User: The target is PTS sugar transporter subunit IIA from Atopococcus tabaci.

Target sequence: MEQKRGSYSMKQEGHESFSIKAAVGGVMIPIEDVRDEVFSQKMVGDGFAIEPESNDIVAPVSGTLIRIAETGHAFYIQLNQHLKVMVHVGINTLMLKGEGFHTEWEAGMPVEAGETLVTVDRDMLEEKGYNPVISVVVIDNAPGTYQYVFHENGPVKAGESVALELYGTKES

Starting nanobody binder, numbered sequentially along its chain: QVQLQESGGGLVQPGGSLRLSCAASGDLSDFLLMGWYRQSPGKQRELVATIYRFFGTKHVYSVKGRFTISRENAKNAWYLQMNSLKPEDTGVYYCHAIGYDMRLSWGQGTQVTVSS

Folding the sequences together gives this model.
């Protein structure tokens, strides 16, 4: 039986915690393996990626959609005053100018984990030479406040498999 | 493509202060984040400080308490105030920015030398 990472008790402090789920069905990989240095060097933040096996990209966590790229390839979900989660479809997919992306969401809307954010035409992306990898990145404006516990890489189900848990430690 | 230019580097004694500036050719509102990396001789480039568009000024690095990052939107610029400088802070300091399109821009670097 594998030992779970982060098995310490974080109980009873009343600290906020979040379970960040897979944004798409497929194969979860480390963010370091994404073939783009902005992601792989964690220049935006820490996170994980998924090599997708389906076209529906879902919200990995509940919150408020505070920004959506005009072309539909990136979604920014606010969790609290310190944390946002970016869901980014592909690499350099802004260059598609919205082709292959379909979303009905608008900035300011509340979203629940598991709700479809965008439907992506992966066949079209791959035909045009785009990497369709999905990157889920935590934008953490209070480093040291949350403990990151990554689950194992491998097969995941959209909106069901937990990929990353954030455990808050409140210090006044 | 946005161009970034650093200034304010130089030679300073241990315990001294310097203020680095980064001027951007474009509007800061297009950036998700902006910040500073440094590279000491023979070492890899390392993150020093970052400002995220969404949250204002924060520090995500080992120099917390001595360095402060800030921005000035009207001048399309951000700054690194470096206090209590130590010889290990010696290196080339690069400003950087990442747009919402995930494009990464680097400055050309400015030398900081802390030596007696």
């Amino acid at each position: 039986m594998e030992q779970k990472r982060g098995s310490y008790s974080m109980k009873q402090e009343g600290h906020e915690s979040f379970s960040i789920k897979a944004a798409v069905g497929g194969v979860m990989i480390p963010i370091e393996d994404v073939r783009d240095e902005v992601f792989s060097q964690k220049m935006v933040g820490d996170g994980f990626a998924i090599e997708p096996e389906s076209n529906d990209i879902v919200a990995p966590v509940s919150g408020t959609l505070i920004r959506i790229a005009e072309t539909g390839h990136a979604f920014y979900i606010q969790l609290n005053q310190h944390l946002k989660v970016m869901v980014h479809v592909g690499i350099n997919t802004l260059m598609l100018k919205g082709e292959g992306f379909h979303t009905e969401w608008e900035a300011g809307m509340p979203v629940e984990a598991g709700e479809t954010l965008v439907t992506v035409d992966r066949d079209m992306l791959e035909e045009k030479g785009y990497n369709p990898v999905i990157s889920v990145v935590v934008i953490d404006n209070a480093p040291g406040t949350y403990q990151y516990v990554f689950h194992e890489n491998g097969p995941v189900k959209a909106g069901e498999s937990v990929a990353l848990e954030l455990y808050g430690t409140k210090e006044s | 493509q946005v161009q970034l230019q650093e200034s304010g580097g130089g030679l300073v004694q241990p315990g001294g202060s310097l203020r680095l500036s980064c001027a951007a050719s474009g509007d800061l509102s297009d950036f998700l984040l902006m910040g500073w990396y440094r590279q000491s001789p023979g070492k890899q480039r390392e993150l020093v400080a970052t400002i995220y568009r969404f949250f204002g000024t924060k520090h995500v690095y080992s120099v917390k308490g001595r360095f402060t990052i800030s921005r000035e939107n009207a001048k399309n610029a951000w700054y690194l105030q470096m206090n209590s400088l130590k010889p290990e802070d010696t290196g080339v300091y690069y400003c950087h920015a990442i747009g919402y399109d995930m494009r990464l821009s680097w400055g050309q670097g400015t030398q900081v030398t802390v030596s007696s």

All structures, and all gains or losses in binding, are computed rather than measured.

In round 1, does K58Y+Y100F+M102A make the binder less effective in the predictions?

Model: No, it is predicted to bind more effectively, and becomes the working design. Binder F100 keeps the tyrosine's packing against target R67 and Y76 and adds a backbone hydrogen bond to Y76. A102 only grazes target F39, M86 and H88, where methionine packed, and position 58 moves from target N141 to P143.

Binder D101 gains a backbone hydrogen bond to target H73, and binder R103 meets target L94, although binder L33 and Y52 lose their contacts with target V44. The CDR3 loop may settle better, but no single mutation can take the credit.

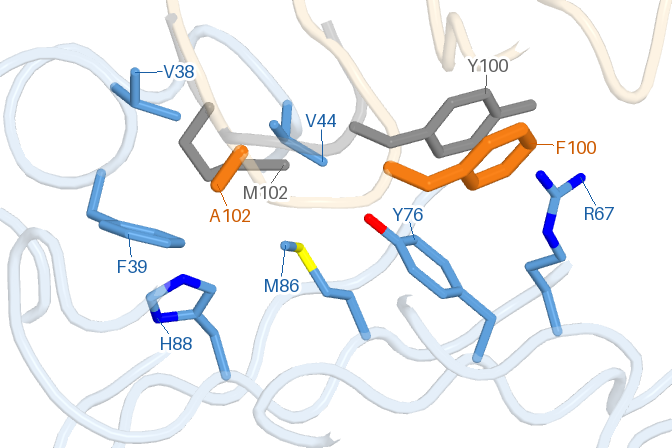
M102A and Y100F, with old side chains gray, new ones orange, and target residues including F39, R67, Y76 and H88 blue. The close-ups each come from a single predicted structure, whose polar contacts are dashed; the text counts only contacts that most of the models share.

User: Is D101P+R103N+L104K expected to strengthen binding?

Model: No, predicted binding gets far weaker. The variant cannot be placed reliably, so only the old contacts are known: binder D101 bonded to target H73, R103 lay against target L94, and L104 against target E37, V38 and M43. Proline may distort the loop, and lysine may suit that largely hydrophobic patch poorly.

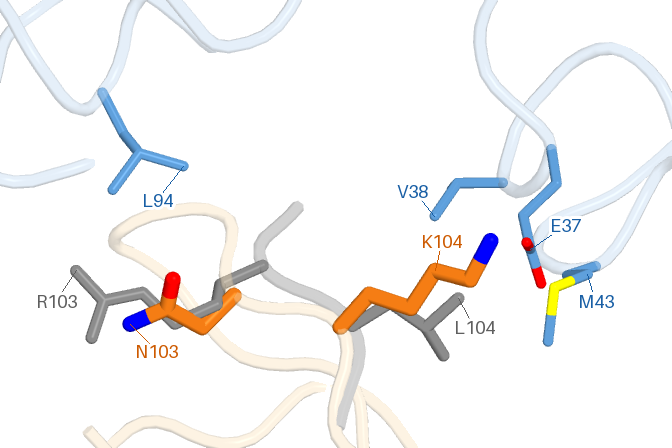
L104K and R103N overlaid on the earlier pose, beside target E37, V38, M43 and L94.

User: Comment on whether D30L+Y58T+R103Q favours or disfavours modelled binding.

Model: It favours modelled binding and is carried forward. Binder position 30 gives up a salt bridge to target R67, position 58 leaves target P143, and Q103 only brushes target L94. Meanwhile, binder Y52 regains its hydrogen bond to the backbone of target V44. That may help, but these changes are mostly losses and do not readily explain the improvement.

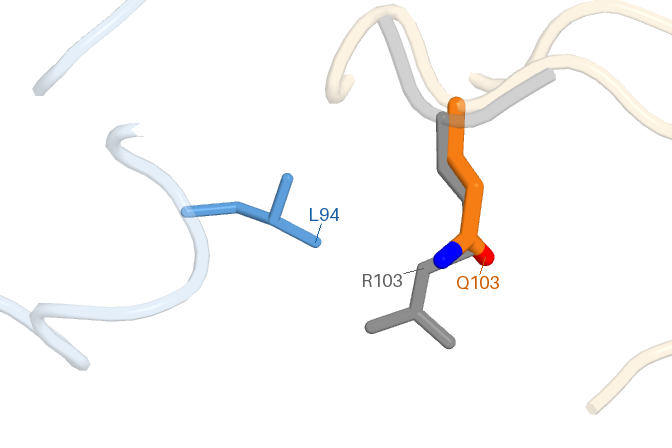
R103Q beside target L94.

User: Characterise the predicted outcome of L33F+F54I+F100Y.

Model: Predicted binding is greatly impaired, with no dependable arrangement of the complex. Binder L33 rested on target V44, F54 on target I66, Y76 and K84, and F100 on target R67 and Y76. Tyrosine fitted at position 100 in the starting binder, so extra bulk at 33 or the missing ring at 54 seems a likelier cause.

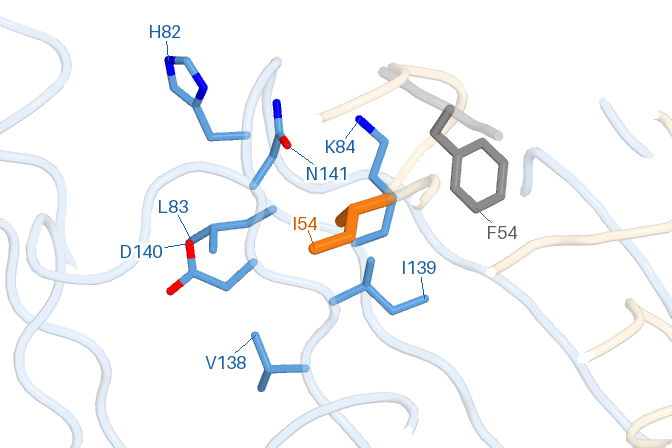
F54I superimposed on the earlier pose, with target H82, K84, I139 and N141.

User: Does Y52N+F54L+A102G outperform the working design in the predictions?

Model: No, it is predicted to underperform badly, and its position on the target is uncertain. It removes the binder rings that covered target I139 (Y52) and target I66, Y76 and K84 (F54). Smaller side chains probably cannot span that surface, while glycine in place of the lightly touching A102 may loosen CDR3.

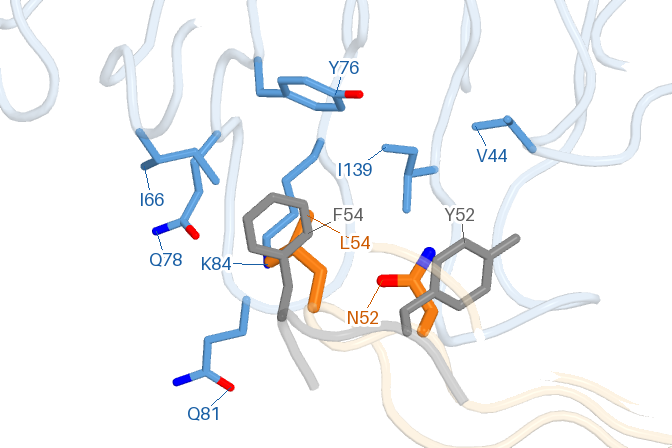
F54L and Y52N laid over the earlier pose, near target V44, I66, Y76, K84 and I139.

User: Is Y52T+F55W+D101L predicted to make the binder less effective?

Model: Yes, far less effective in the model. Binder T52 loses both the bond to target V44 and the packing on I139. The other mutations look productive: W55 hydrogen-bonds to target N141, and L101 lies against target A69, H73 and L94, with its backbone bond moving from H73 to H88. Losing the tyrosine plausibly outweighs those gains.

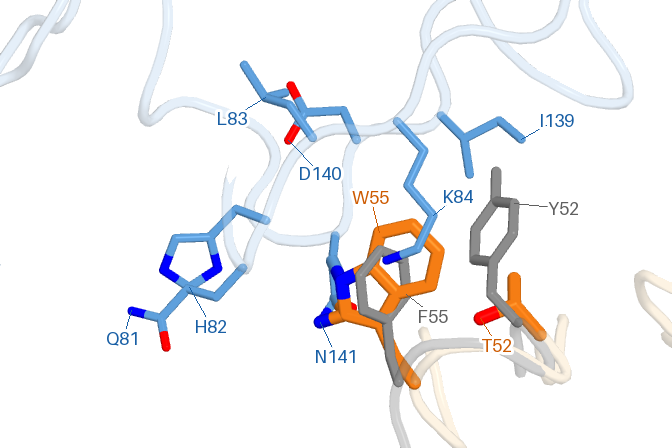
F55W and Y52T with target K84, I139 and N141.

User: Does Y52F+F55N+F100Q strengthen computed binding?

Model: No, computed binding gets much weaker. Binder F52 still touches target I139 but lacks the hydroxyl to bond with V44. N55 lets go of target H82, K84, I139 and N141. Q100 gains a hydrogen bond to target R67 yet stops packing against Y76. The new polar contact apparently cannot replace the lost aromatic surface.

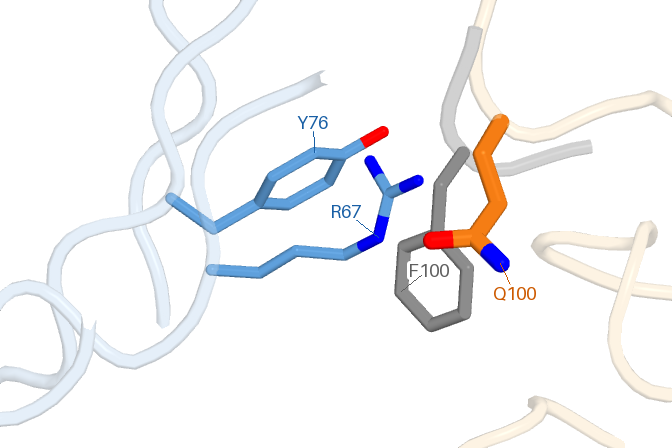
F100Q beside target R67 and Y76.

User: Do the predictions favour or disfavour L32D+Y52H+F100W?

Model: They strongly disfavour it. Binder D32 trades leucine's packing on target V44, Y76 and I139 for a salt bridge to R67 and a hydrogen bond to Y76. Binder H52 makes no lasting contact, and W100 shifts from target Y76 toward I68 and A69. Binder F54 and I98 also lose some packing, which suggests a wider disturbance of the hydrophobic centre.

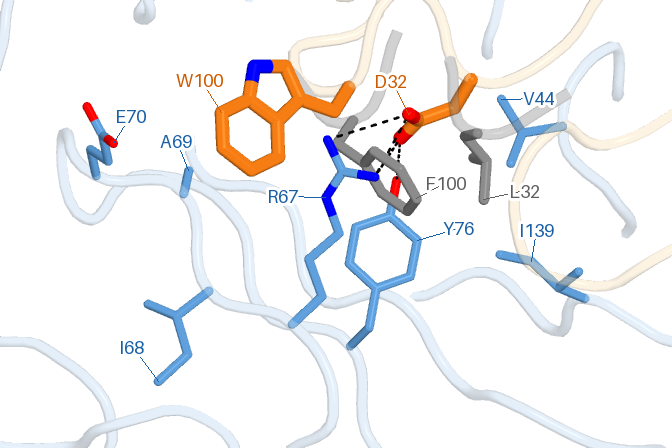
F100W and L32D among target V44, R67, I68, A69, Y76 and I139.

User: What is the expected binding outcome of F55I+H96A+D101E?

Model: Predicted binding is about unchanged, and the mutations are not kept. Binder I55 moves from the patch around target K84 to I66, and A96 gives up a faint touch on target M43. E101 lies against target A69 and H73, with a backbone bond to H88.

Binder Y52 loses its bond to target V44 but meets N141, and binder R53 no longer sits near the like-charged target R67. Gains and losses may cancel.

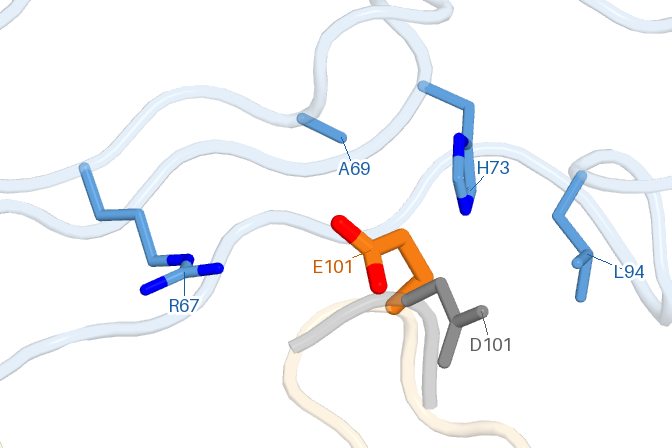
D101E with target R67, A69, H73 and L94.

User: Is L32R+D101I+L104W expected to outperform the working design?

Model: No, it falls far behind in the predictions, which yield no trustworthy complex. Arginine puts a charge where binder L32 met target V44, Y76 and I139, and tryptophan may crowd the place of binder L104 against target V38 and M43. Either could be responsible, as could the branched isoleucine beside target H73.

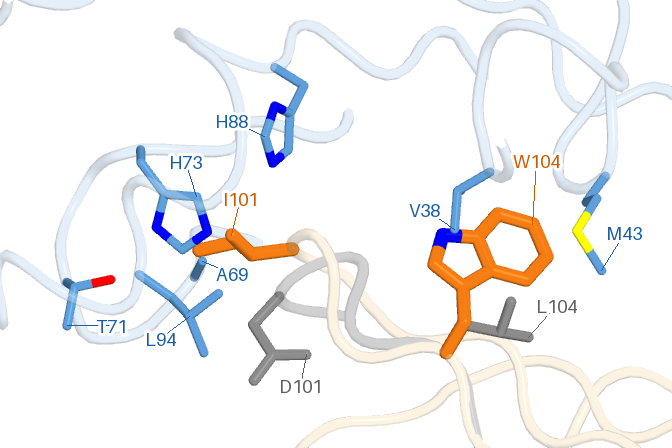
D101I and L104W placed on the earlier pose, near target V38, M43, H73 and L94.

User: Does F54Q alone make modelled binding less effective?

Model: Yes, modelled binding is weaker. Binder F54 packed against target I66, Y76 and K84, whereas glutamine only skims I66 and K84. This round isolates the position, and suggests that a broad nonpolar ring covers these side chains better than a flexible amide does.

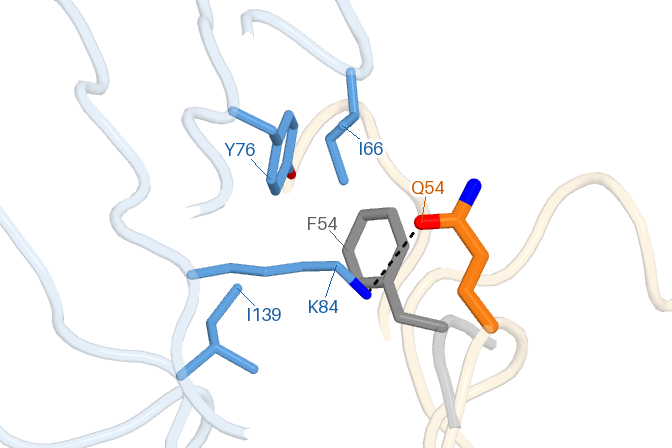
F54Q beside target I66, Y76, K84 and I139.

User: Is L32W+I98V+F100D predicted to strengthen binding?

Model: No, binding is predicted to be far weaker, with no clear docking position. Tryptophan may be too large for the site of binder L32, while valine shortens the side chain that reached target V38, M43 and V44. Aspartate might pair with target R67, but it removes the ring that lay against R67 and Y76.

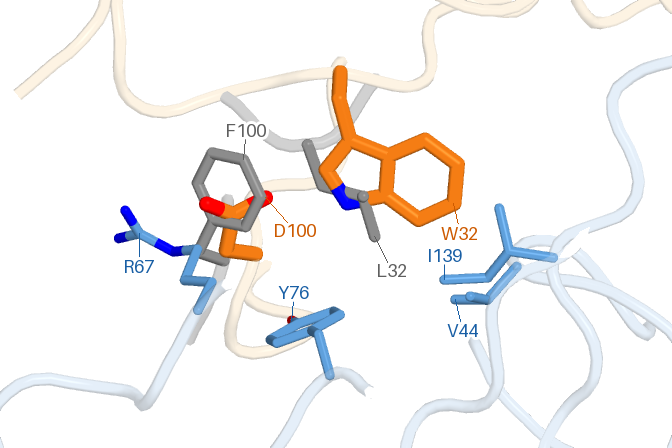
F100D and L32W with target V44, R67, Y76 and I139.

User: Comment on whether R53S favours or disfavours predicted binding.

Model: It favours predicted binding and joins the working design. Binder R53 held a positive charge close to target R67, which is also positive. Serine makes no steady contact, so the gain probably comes from relieving repulsion. A mutation can help without adding an interaction of its own.

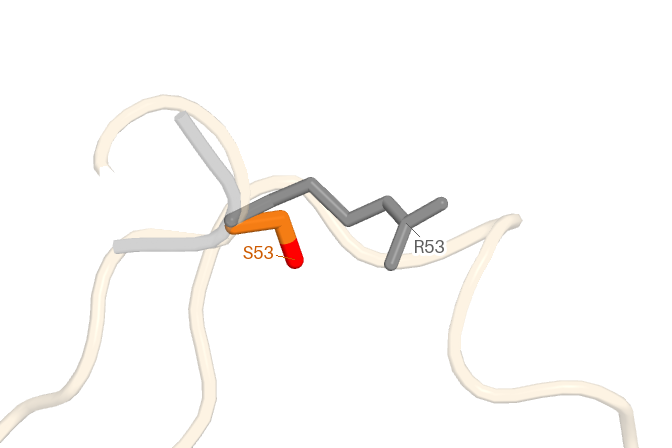
R53S, with no target residue near enough to draw.

User: Characterise the computed outcome of L33M+Y52F+G99F.

Model: Computed binding is severely impaired. Binder M33 only grazes target V44, where leucine packed, and F52 keeps target I139 but loses the hydrogen bond to V44. F99 finds no stable partner where glycine lightly touched target Y76, and binder L32 slips off target I139. A looser fit around V44 and I139 may be the cost, though replacing glycine could also strain the loop.

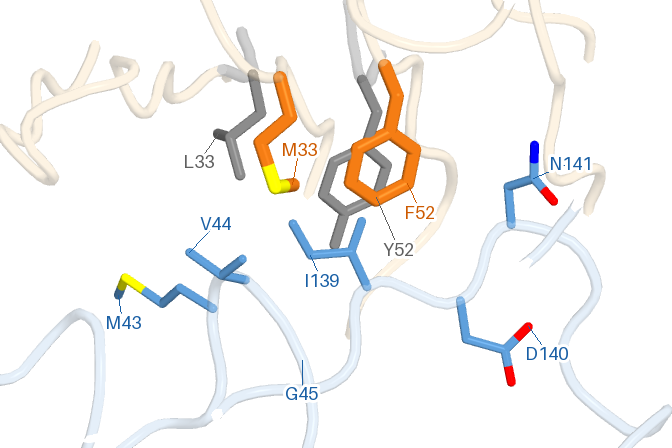
Y52F and L33M near target M43, V44 and I139.

User: Does F55L+F100L+L104I outperform the working design in the model?

Model: No, it is predicted to underperform by a wide margin. Binder L55 leaves the patch around target K84 for I66. L100 keeps its backbone bond to target Y76 but no longer packs against it, and I104 loses target E37. Binder L33 and Y52 also release target V44. All the new residues are hydrophobic, so shape seems to matter as well.

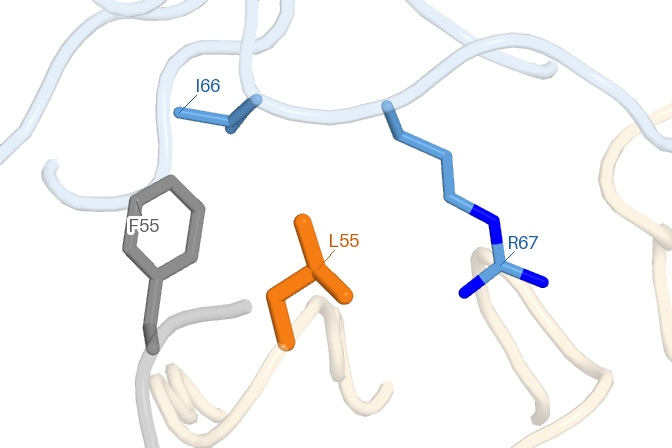
F55L beside target I66 and R67, with the old binder overlaid on the new pose.

User: Is L32M+Y52N+F100I expected to render the binder less effective?

Model: Yes, much less effective by prediction. Binder M32 holds target V44 and Y76 but misses I139, and N52 keeps none of the tyrosine's contacts. I100, like leucine before it, retains the backbone bond to target Y76 without the packing. Poorer coverage of target I139 and Y76 is a likely explanation.

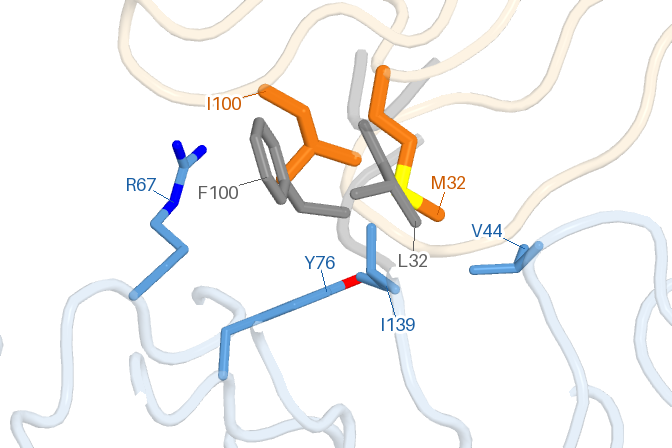
F100I and L32M with target V44, R67, Y76 and I139.

User: Does I98W+F100M+L104V strengthen predicted binding?

Model: No, predicted binding weakens sharply, and the binder's placement becomes unreliable. Binder I98 and L104 both rested on target V38 and M43, so enlarging one and shrinking the other may spoil their joint fit. Methionine also removes the flat ring facing target R67 and Y76.

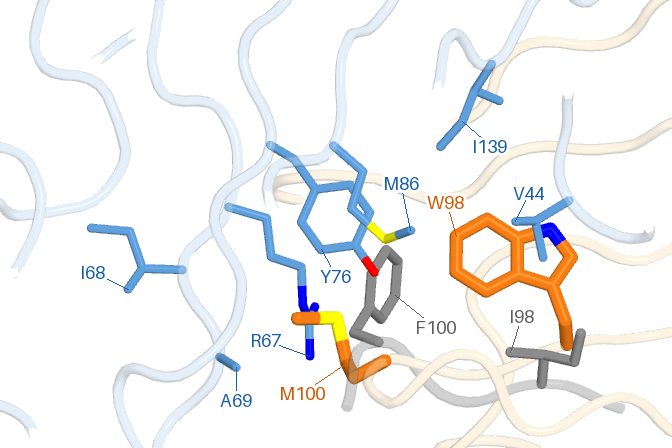
I98W and F100M among target V44, R67, Y76 and M86.

User: Does F55W favour or disfavour modelled binding?

Model: It does neither in the model, so F55 stays. Binder W55 covers the same target residues, H82, K84, I139 and N141, and adds a hydrogen bond to the backbone of target Q81. The site appears to have room for a larger ring, but the extra bond brings no evident benefit.

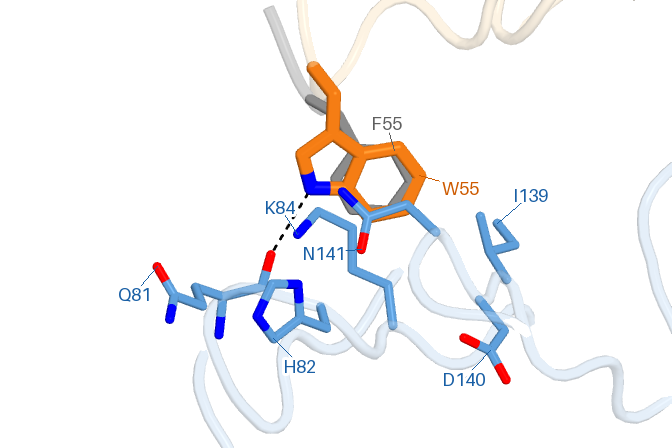
F55W beside target Q81, H82, K84, I139 and N141.

User: Which design comes out best overall?

Model: The working design from round 13, which is predicted to bind far better than the start and has a confidently modelled interface. Relative to the starting binder, it carries D30L+R53S+K58T+Y100F+M102A+R103Q.

Final sequence: QVQLQESGGGLVQPGGSLRLSCAASGDLSLFLLMGWYRQSPGKQRELVATIYSFFGTTHVYSVKGRFTISRENAKNAWYLQMNSLKPEDTGVYYCHAIGFDAQLSWGQGTQVTVSS

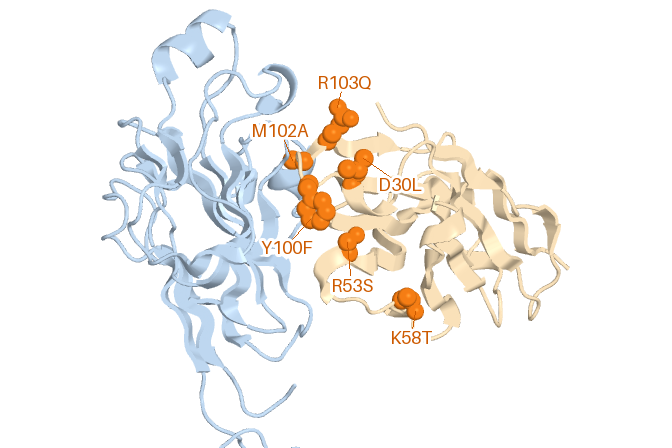
The whole final complex, with the target pale blue, the binder pale orange, and side chains that differ from the start as orange spheres.

User: What does this target want from a binder?

Model: The predictions favour closely fitted hydrophobic coverage. The binder's aliphatic L32, L33, I98 and L104 cover the patch formed by target V38, M43 and V44, with framework Y37 and W106 also against M43. Binder rings cover the neighbouring surface: Y52 on target I139, F54 on target I66, Y76 and K84, and F100 on target R67 and Y76. Of these rings, only F54 is tested alone, although every variant replacing Y52 or F100 fares far worse.

Binder position 55 accepts phenylalanine or tryptophan, and isoleucine in one combination. Alanine suffices at 102, aspartate or glutamate appears acceptable at 101 beside target H73, and a small neutral serine is favoured over arginine at 53.

The predictions argue against positive charge near target R67 and against giving up the rings at binder 52, 54 and 100. More tentatively, since those mutations come in groups, they disfavour charge at 32 or 104 and extra bulk at 32, 33, 98 or 104. New polar bonds do not appear to repay lost hydrophobic packing.